The target was a DUF2200 domain-containing protein from Lactobacillales.

Target sequence: MKEEVDEIICWLTGYSQTELEYQLQKQVTFEQFFAEAPVPNPSRSLITGVVCGVRVEDIEDNLMKEIRYLDKMIDELAKGKKMEKILRS

Starting antibody Fv, numbered sequentially along each chain: VH: DVKLQESGGGLVQPGGSLKLSCAASGFTFDSIDISWVRQTPEKRLEWVAYISLYSGETYYPDTVKGRFTISRDNAKNTLYLQMNSLKEDTAMYYCARLYRSYGSAYRLDVWGAGTTVTVSS VL: DIQMTQSPSSLSASLGGKVTITCKASQDIERDVAWYQHKPGKGPRLLIHYANRLQPGIPSRFSGSGSGRDYSFSISNLEPEDIATYYCLQEYDPLTFGGGTKLEIK

Modelled complex:
Amino acid sequence: MKEEVDEIICWLTGYSQTELEYQLQKQVTFEQFFAEAPVPNPSRSLITGVVCGVRVEDIEDNLMKEIRYLDKMIDELAKGKKMEKILRS
Amino acid sequence: DVKLQESGGGLVQPGGSLKLSCAASGFTFDSIDISWVRQTPEKRLEWVAYISLYSGETYYPDTVKGRFTISRDNAKNTLYLQMNSLKEDTAMYYCARLYRSYGSAYRLDVWGAGTTVTVSS
Amino acid sequence: DIQMTQSPSSLSASLGGKVTITCKASQDIERDVAWYQHKPGKGPRLLIHYANRLQPGIPSRFSGSGSGRDYSFSISNLEPEDIATYYCLQEYDPLTFGGGTKLEIK
């Protein structure tokens, strides 16, 4: 669902809904998108597990780690996990 | 139209090398993970290489680790598999993309038709 | 590595009938299983993902079920075009295919 996906992205990056829509309208790269994130959520480091064949906590490249945090959360949403379990605290 | 097209297969001697290509079209290539999977003469399917978006991560099973190198050229929308020290590697080689979309589970959804590699003395 | 034990290795069935293929994982894979159809000269075709979700464009006579370590895939109302080899794939950690099932229509 688009609203839940946007909530996940805003939680992860600190973008407001308006800021998120602006970034998407500009069609920025993943690199630019995460570099311009106003307040990366410190609780994102609690995201662990496998997505796309890769264990998230093992990733060292900063950009790739941010992308995989997002991928993990979106995959969890698609598989029916509750939002309160997806948004780590 | 999402499409993957492999090329570069052929006959090679044991110990030889070969480089496969996979041309992609119809999707944003640099934001997609892609894999090489092979089918052996015994009809078994085996994953042989995986590369993440932006060429950030590569993964290989032990059977090919150290011998195979996956890479991508995002400007050309092309995936490569460099295969060295060939031995029991005769197979049909496929590239396959990992589908990712908002609100949808990821999966290997689009595969090419394959290119044949034969290792024989 | 997670092993996927696929059964049977081959089977023969009549047009209009129903067949069921199973895959057993060596550990709980949390429904991260996909089913593929493979015909000579073509790439594998994704039929089912996440155990029971039908890929868009795939006829509803294909179905999947299961949880934990035990998964099943069925084809009902068999048609001549269903002659193929079928594979399960676990995507839980990282990727392992079952040994395949060759389906023949008698």

All structures and effects on binding described here were computed, not measured.

## Candidate 1: heavy 98 and 100

Heavy L98->W + heavy R100->M came out ahead of the starting design in the prediction, and this candidate became the template. In CDR-H3, R100 had formed a salt bridge with target D71 but also sat near the like charge of target R68. Methionine gave up both and lay against target I74 and D75, while W98 kept the leucine's contact with target C52. Nearby, heavy Y50 traded its hydrogen bond to the target C52 backbone for one to target R68. Relief of repulsion and fuller packing may both have contributed.

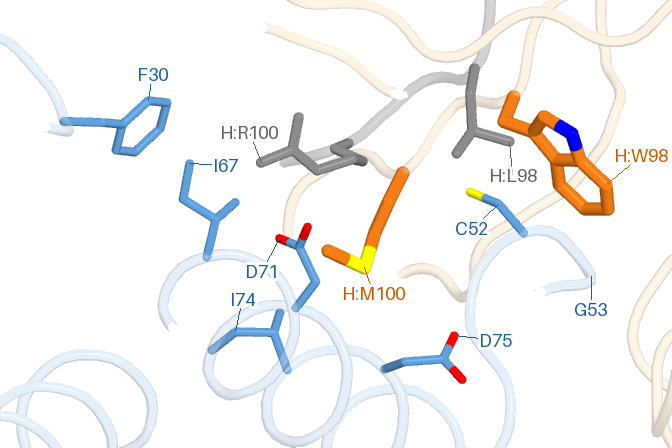
Heavy R100->M and L98->W near target C52, D71, I74 and D75, with old side chains in gray, new ones in orange and target residues in blue. Only one of the repeated predictions is pictured each time, with dashes for its possible hydrogen bonds; the description keeps to bonds found in a majority of the models.

## Candidate 2: heavy 33 and 52

With heavy D33->Q + heavy S52->D, the prediction put the candidate behind the template, which was kept. No reliable binding arrangement emerged. In the template, D33 of CDR-H1 formed a salt bridge with target R68, and S52 of CDR-H2 rested against target M64. Glutamine lacks the charge for that bridge, and aspartate would bring a charge to a nonpolar contact, so either could have been responsible.

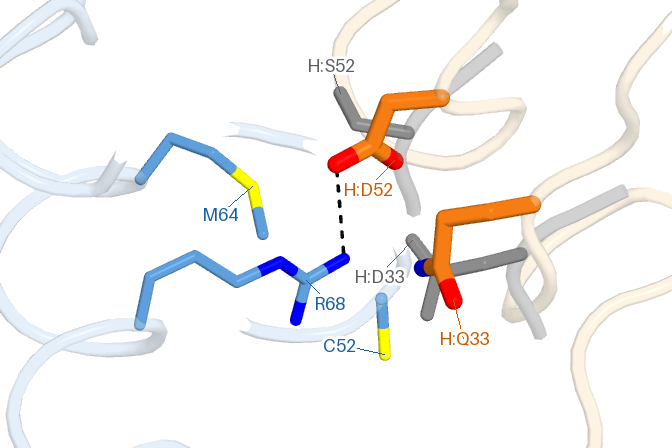
Heavy D33->Q and S52->D with target C52, M64 and R68.

## Candidate 3: heavy 102 and light 92

Heavy Y102->S + light Y92->F came out level in the prediction and was not retained. The heavy tyrosine had touched target M1 and V5, whereas serine found no lasting partner. Light 92 only grazed target V50 and R55, with or without its hydroxyl. The ring's contacts with the target's N-terminus appeared dispensable.

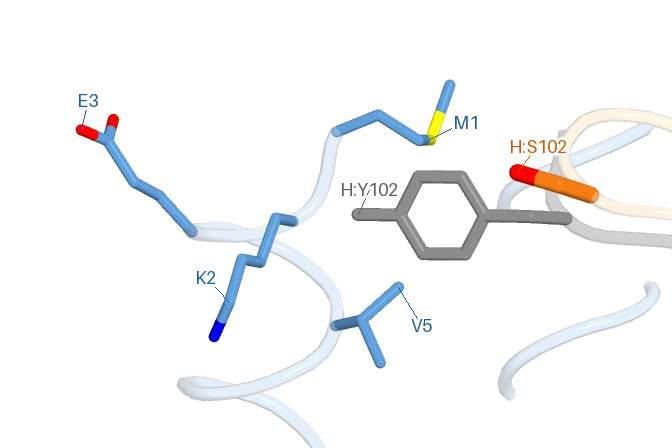
Heavy Y102->S with target M1, K2, E3 and V5.

## Candidate 4: heavy 98 and light 93

The prediction placed heavy W98->V + light D93->Y behind the template, so both replacements were dropped. In CDR-L3, tyrosine exchanged a salt bridge to target R55 for contacts along target V50, G53, V54 and R55. V98 still reached target C52, but heavy Y50 let go of target R68 and returned to the C52 backbone. The tryptophan may have been organizing its neighbors, although its effect was not separated from the light replacement.

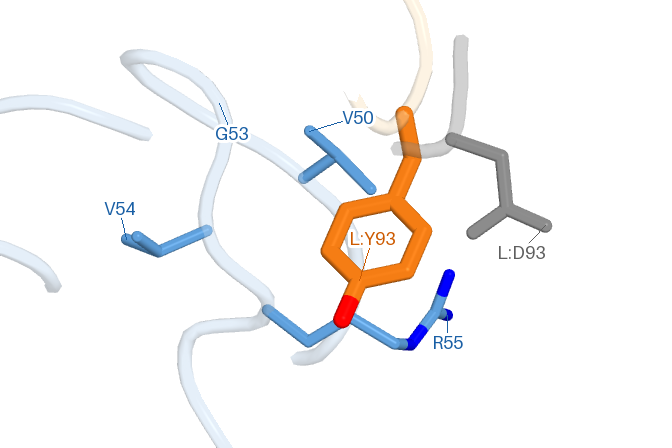
Light D93->Y with target V50, G53, V54 and R55.

## Candidate 5: heavy 34, 57 and 105

Heavy I34->M + heavy E57->Y + heavy A105->P finished even in the prediction, leaving the template unchanged. Position 34 stayed clear of the target. E57 had touched target M64 and hydrogen-bonded to the backbone of target D61, despite their like charges; tyrosine lay against target V54 and I59 instead. Proline added target A78 to the alanine's contact with target K79. Gains and losses may have canceled.

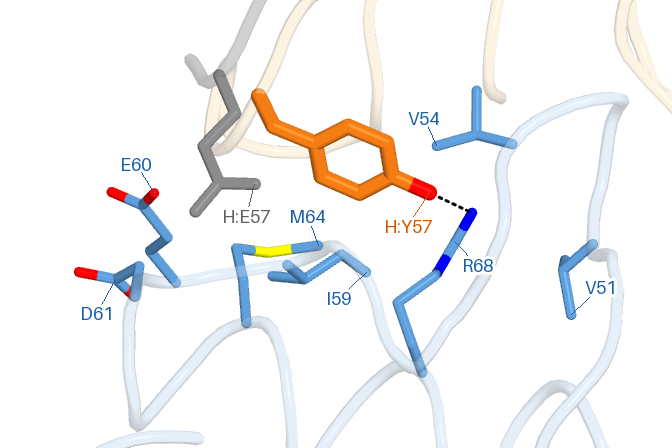
Heavy E57->Y with target V54, I59, D61 and M64.

## Candidate 6: heavy 52 and light 50

Heavy S52->D + light Y50->D came out far behind in the prediction and was discarded. The complex could not be modelled with confidence. Heavy S52 had rested on target M64 and light Y50 on target K79. Aspartate might seem a natural partner for lysine, but it cannot supply a ring's broad surface. Aspartate at heavy 52 was also present in candidate 2, which cast suspicion on a charge beside the methionine.

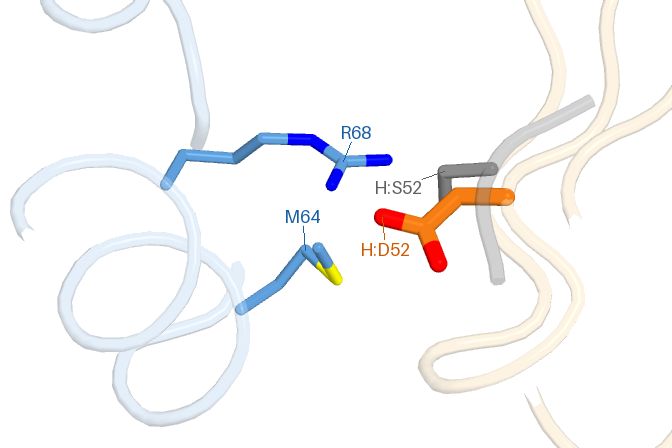
Heavy S52->D with target M64 and R68.

## Candidate 7: heavy 50 and 102

For heavy Y50->K + heavy Y102->F the prediction was a tie, and the template stayed. Lysine preserved the contacts with target C52 and V54 and hydrogen-bonded to the C52 backbone, but it put a positive charge near target R68, the tyrosine's former hydrogen-bond partner. Heavy S52 gained a hydrogen bond to that arginine, perhaps compensating. F102 touched target M1 and V5 just as tyrosine had.

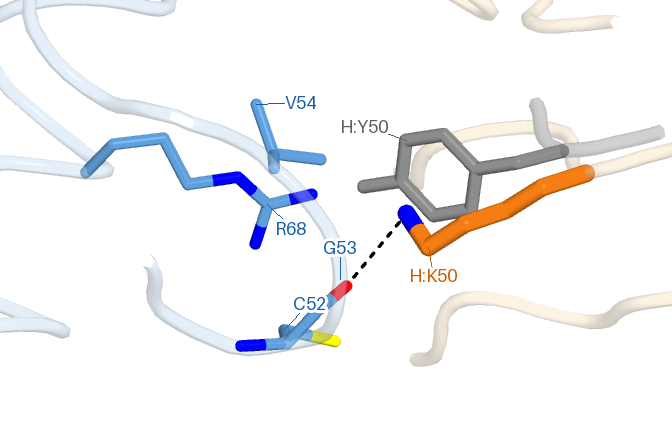
Heavy Y50->K with target C52, G53, V54 and R68.

## Candidate 8: heavy 52 and 55, light 31

Heavy S52->K + heavy S55->E + light R31->G landed far behind in the prediction, and none was kept. The model offered no trustworthy placement of the antibody. Both serines had lain against target M64, while light R31 had no consistent contact. Long, charged side chains were probably a poor match for this nonpolar surface, and heavy 52 had now accompanied a setback with either sign of charge.

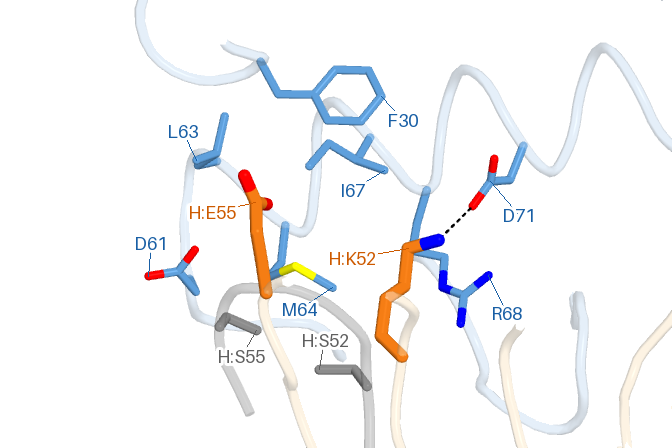
Heavy S52->K and S55->E with target L63, M64, I67 and R68.

## Candidate 9: light 32 and 50

The candidate with light D32->E + light Y50->L fell behind in the prediction and was set aside. E32 kept the salt bridge to target K79, and L50 still leaned on the same lysine, so the contacts did not explain the result. Possibly the shorter acid and the flat ring fitted around it more closely.

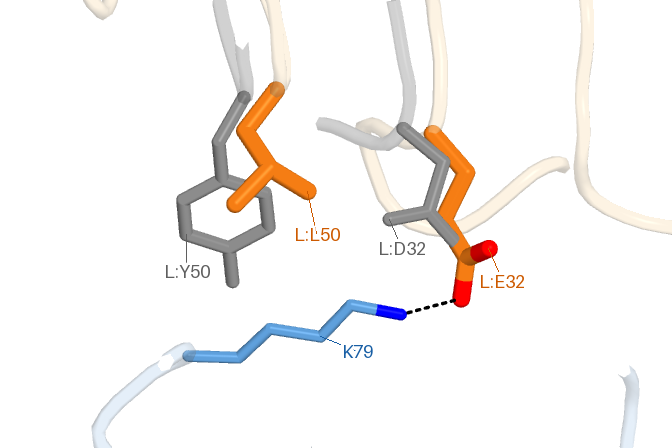
Light D32->E and Y50->L with target K79.

## Candidate 10: heavy 53 and 54

Heavy L53->E + heavy Y54->W came out behind in the prediction, so the template held. L53 had brushed target M64 and R68, and glutamate made no stable contact or salt bridge in its place. Tryptophan retained the tyrosine's contact with target F30 but shifted from target I67 to M64, which heavy E57 no longer touched. Extra charge or bulk may have unsettled CDR-H2, and a new salt bridge between light E30 and target K81 did not make up the difference.

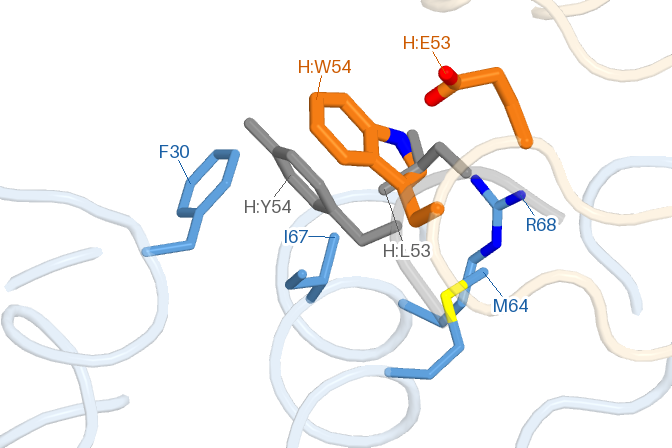
Heavy Y54->W and L53->E with target F30, M64, I67 and R68.

## Candidate 11: heavy 50, 59 and 103

In the prediction, heavy Y50->L + heavy Y59->G + heavy G103->N drew level with the template and did not displace it. L50 still covered target C52 and V54, without the hydrogen bond to target R68. G59 lost the tyrosine's contact with target V54, and N103 only skimmed target M1 and A78. Neither tyrosine seemed essential, perhaps because heavy 50 still supplied a nonpolar surface.

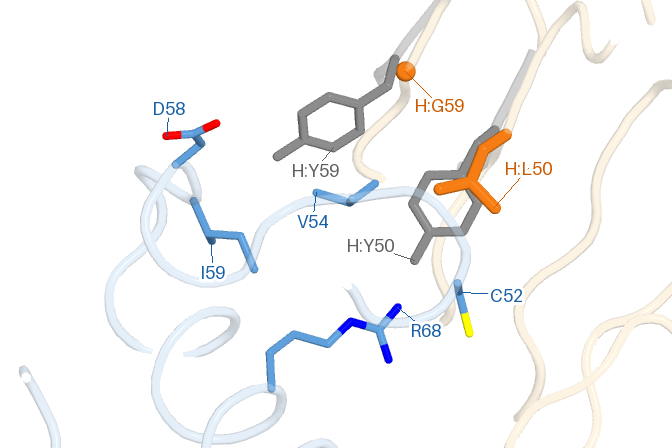
Heavy Y50->L and Y59->G with target C52, V54, I59 and R68.

## Candidate 12: heavy 105 and light 92

Heavy A105->P + light Y92->H moved ahead in the prediction and became the new template. Proline again reached target A78 as well as K79, and its ring may have stiffened CDR-H3. Histidine kept only the tyrosine's faint contact with target V50, losing that with R55. The same proline had been part of a tie in candidate 5, so either its companions there masked a benefit or the histidine mattered here.

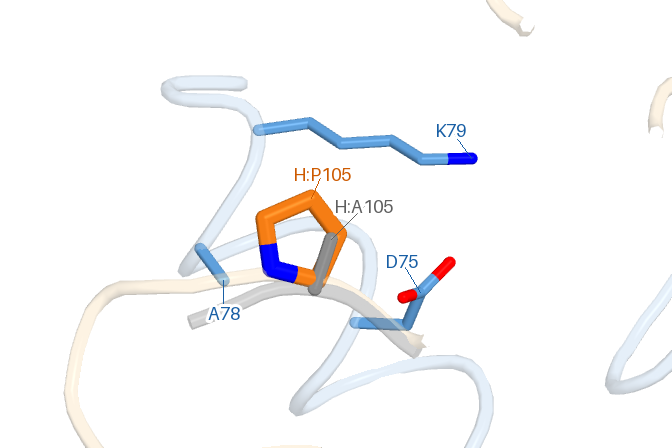
Heavy A105->P with target D75, A78 and K79.

## Candidate 13: heavy 102 and light 93

With heavy Y102->V + light D93->G, the candidate came out ahead in the prediction and took over as the template. Valine still touched target M1 but lost the hydrogen bond to the target K2 backbone. Glycine gave up the salt bridge with target R55 and merely brushed target V50 and G53. Elsewhere, heavy E57 no longer sat close to the like charge of target D61. The direct contacts did not account for the gain, though smaller residues may have let the loops settle more comfortably.

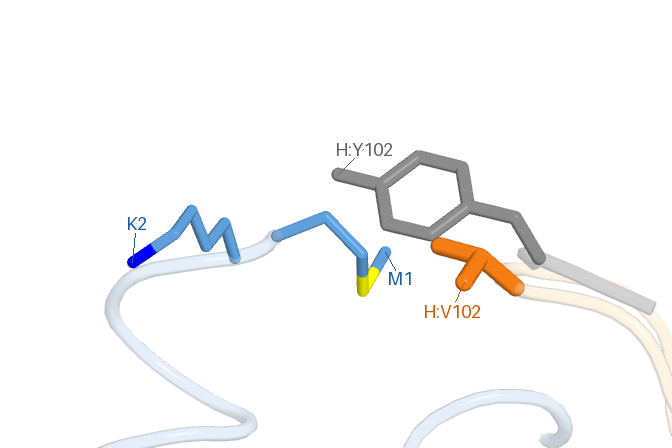
Heavy Y102->V with target M1 and K2.

## Candidate 14: heavy 52 and 53

The prediction left heavy S52->G + heavy L53->I behind the template, and neither was carried forward. S52 had lightly touched target M64 and L53 had rested against it; their replacements only grazed target R68. Heavy E57 gained a salt bridge with that arginine, but heavy Y106 lost its hold on target D71. Thinner coverage of the methionine was a plausible cost, even though heavy Y54 now reached it.

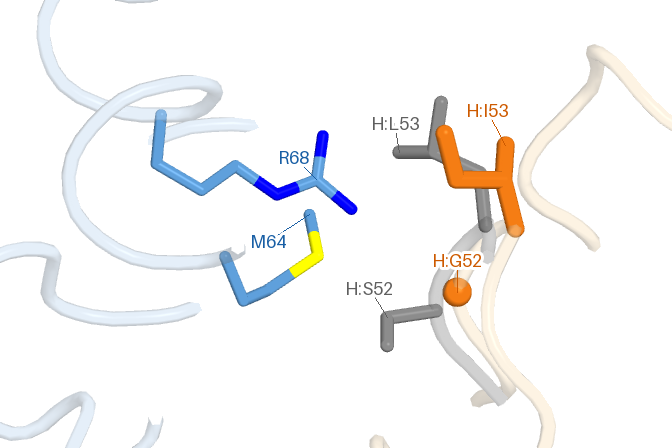
Heavy L53->I and S52->G with target M64 and R68.

## Candidate 15: heavy 52 and 55, light 91

Heavy S52->A + heavy S55->L + light E91->L came out ahead in the prediction, and all were adopted into the template. S55 had lacked a regular partner in the preceding template, whereas leucine lay across target L63, M64 and I67. Alanine turned the serine's slight touch on target M64 into a firmer contact, although heavy L53 lost its own. Light 91 remained marginal, near target V50. Burial of the hydrophobic helix face was the likeliest explanation, but no replacement was tested alone.

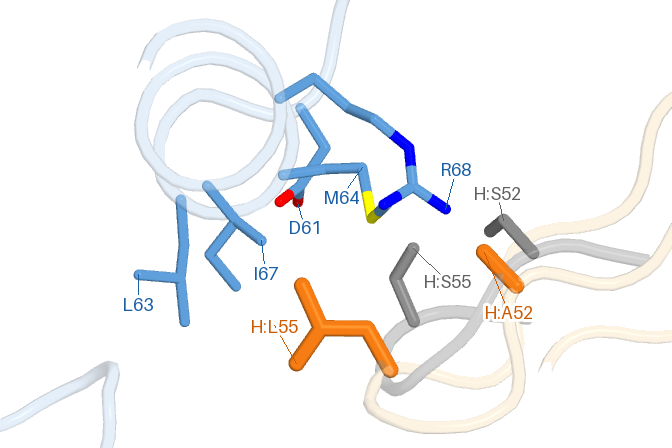
Heavy S55->L and S52->A with target L63, M64 and I67.

## Candidate 16: heavy 30 and 98, light 93

Heavy D30->Y + heavy W98->L + light G93->E ended far behind in the prediction, and the template was retained. Heavy 30 stayed off the target, and E93 restored a salt bridge with target R55. L98 still touched target C52, but heavy M100 left that residue, heavy V102 left target I74, and heavy Y106 lost its hydrogen bond to the target D71 backbone. As in candidate 4, a smaller heavy 98 came with a larger light 93, and either could have disturbed the fit.

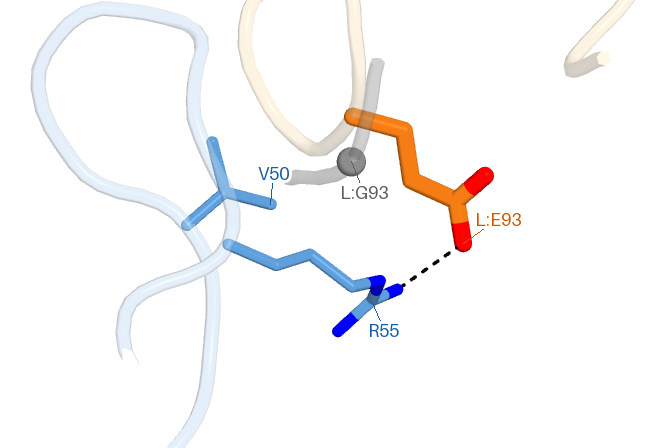
Light G93->E with target V50 and R55.

## The final design

Candidate 15 was the best overall and came out far ahead of the starting design in the prediction, with a confidently modelled interface. It carried heavy S52->A + S55->L + L98->W + R100->M + Y102->V + A105->P and light E91->L + Y92->H + D93->G.

Final sequence: VH: DVKLQESGGGLVQPGGSLKLSCAASGFTFDSIDISWVRQTPEKRLEWVAYIALYLGETYYPDTVKGRFTISRDNAKNTLYLQMNSLKEDTAMYYCARWYMSVGSPYRLDVWGAGTTVTVSS VL: DIQMTQSPSSLSASLGGKVTITCKASQDIERDVAWYQHKPGKGPRLLIHYANRLQPGIPSRFSGSGSGRDYSFSISNLEPEDIATYYCLQLHGPLTFGGGTKLEIK

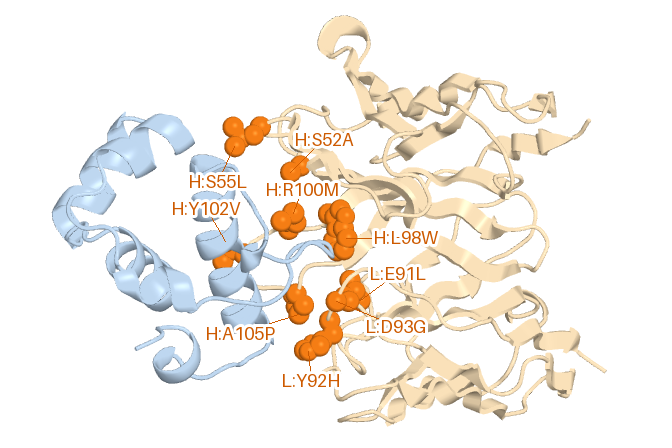
The whole final complex, with the target in pale blue, the binder in pale orange and side chains that differ from the start as orange spheres.

## What the predictions favored

The predictions favored nonpolar coverage of target F30, L63, M64 and I67, with a small alanine at heavy 52, tyrosine at heavy 54 and leucine at heavy 55. Around target C52 they favored tryptophan at heavy 98 and uncharged methionine at heavy 100. Heavy V102, P105 and Y106 covered the target helix from D71 to K79, with Y106 adding hydrogen bonds. Heavy 50 and 59 were more forgiving, as was heavy 102.

The final salt bridges paired binder acids with target bases: heavy D33 with target R68, light D32 with target K79, and light E30 with target K81. The ring of light Y50 also lay against target K79. A bridge to target R55 was unnecessary, and the best design had glycine at light 93.

The changes to avoid, each seen only in combination, were charges at heavy 52, 53 or 55, glycine at heavy 52, a smaller heavy 98, a large light 93, and loss of heavy D33 or the light Y50 ring.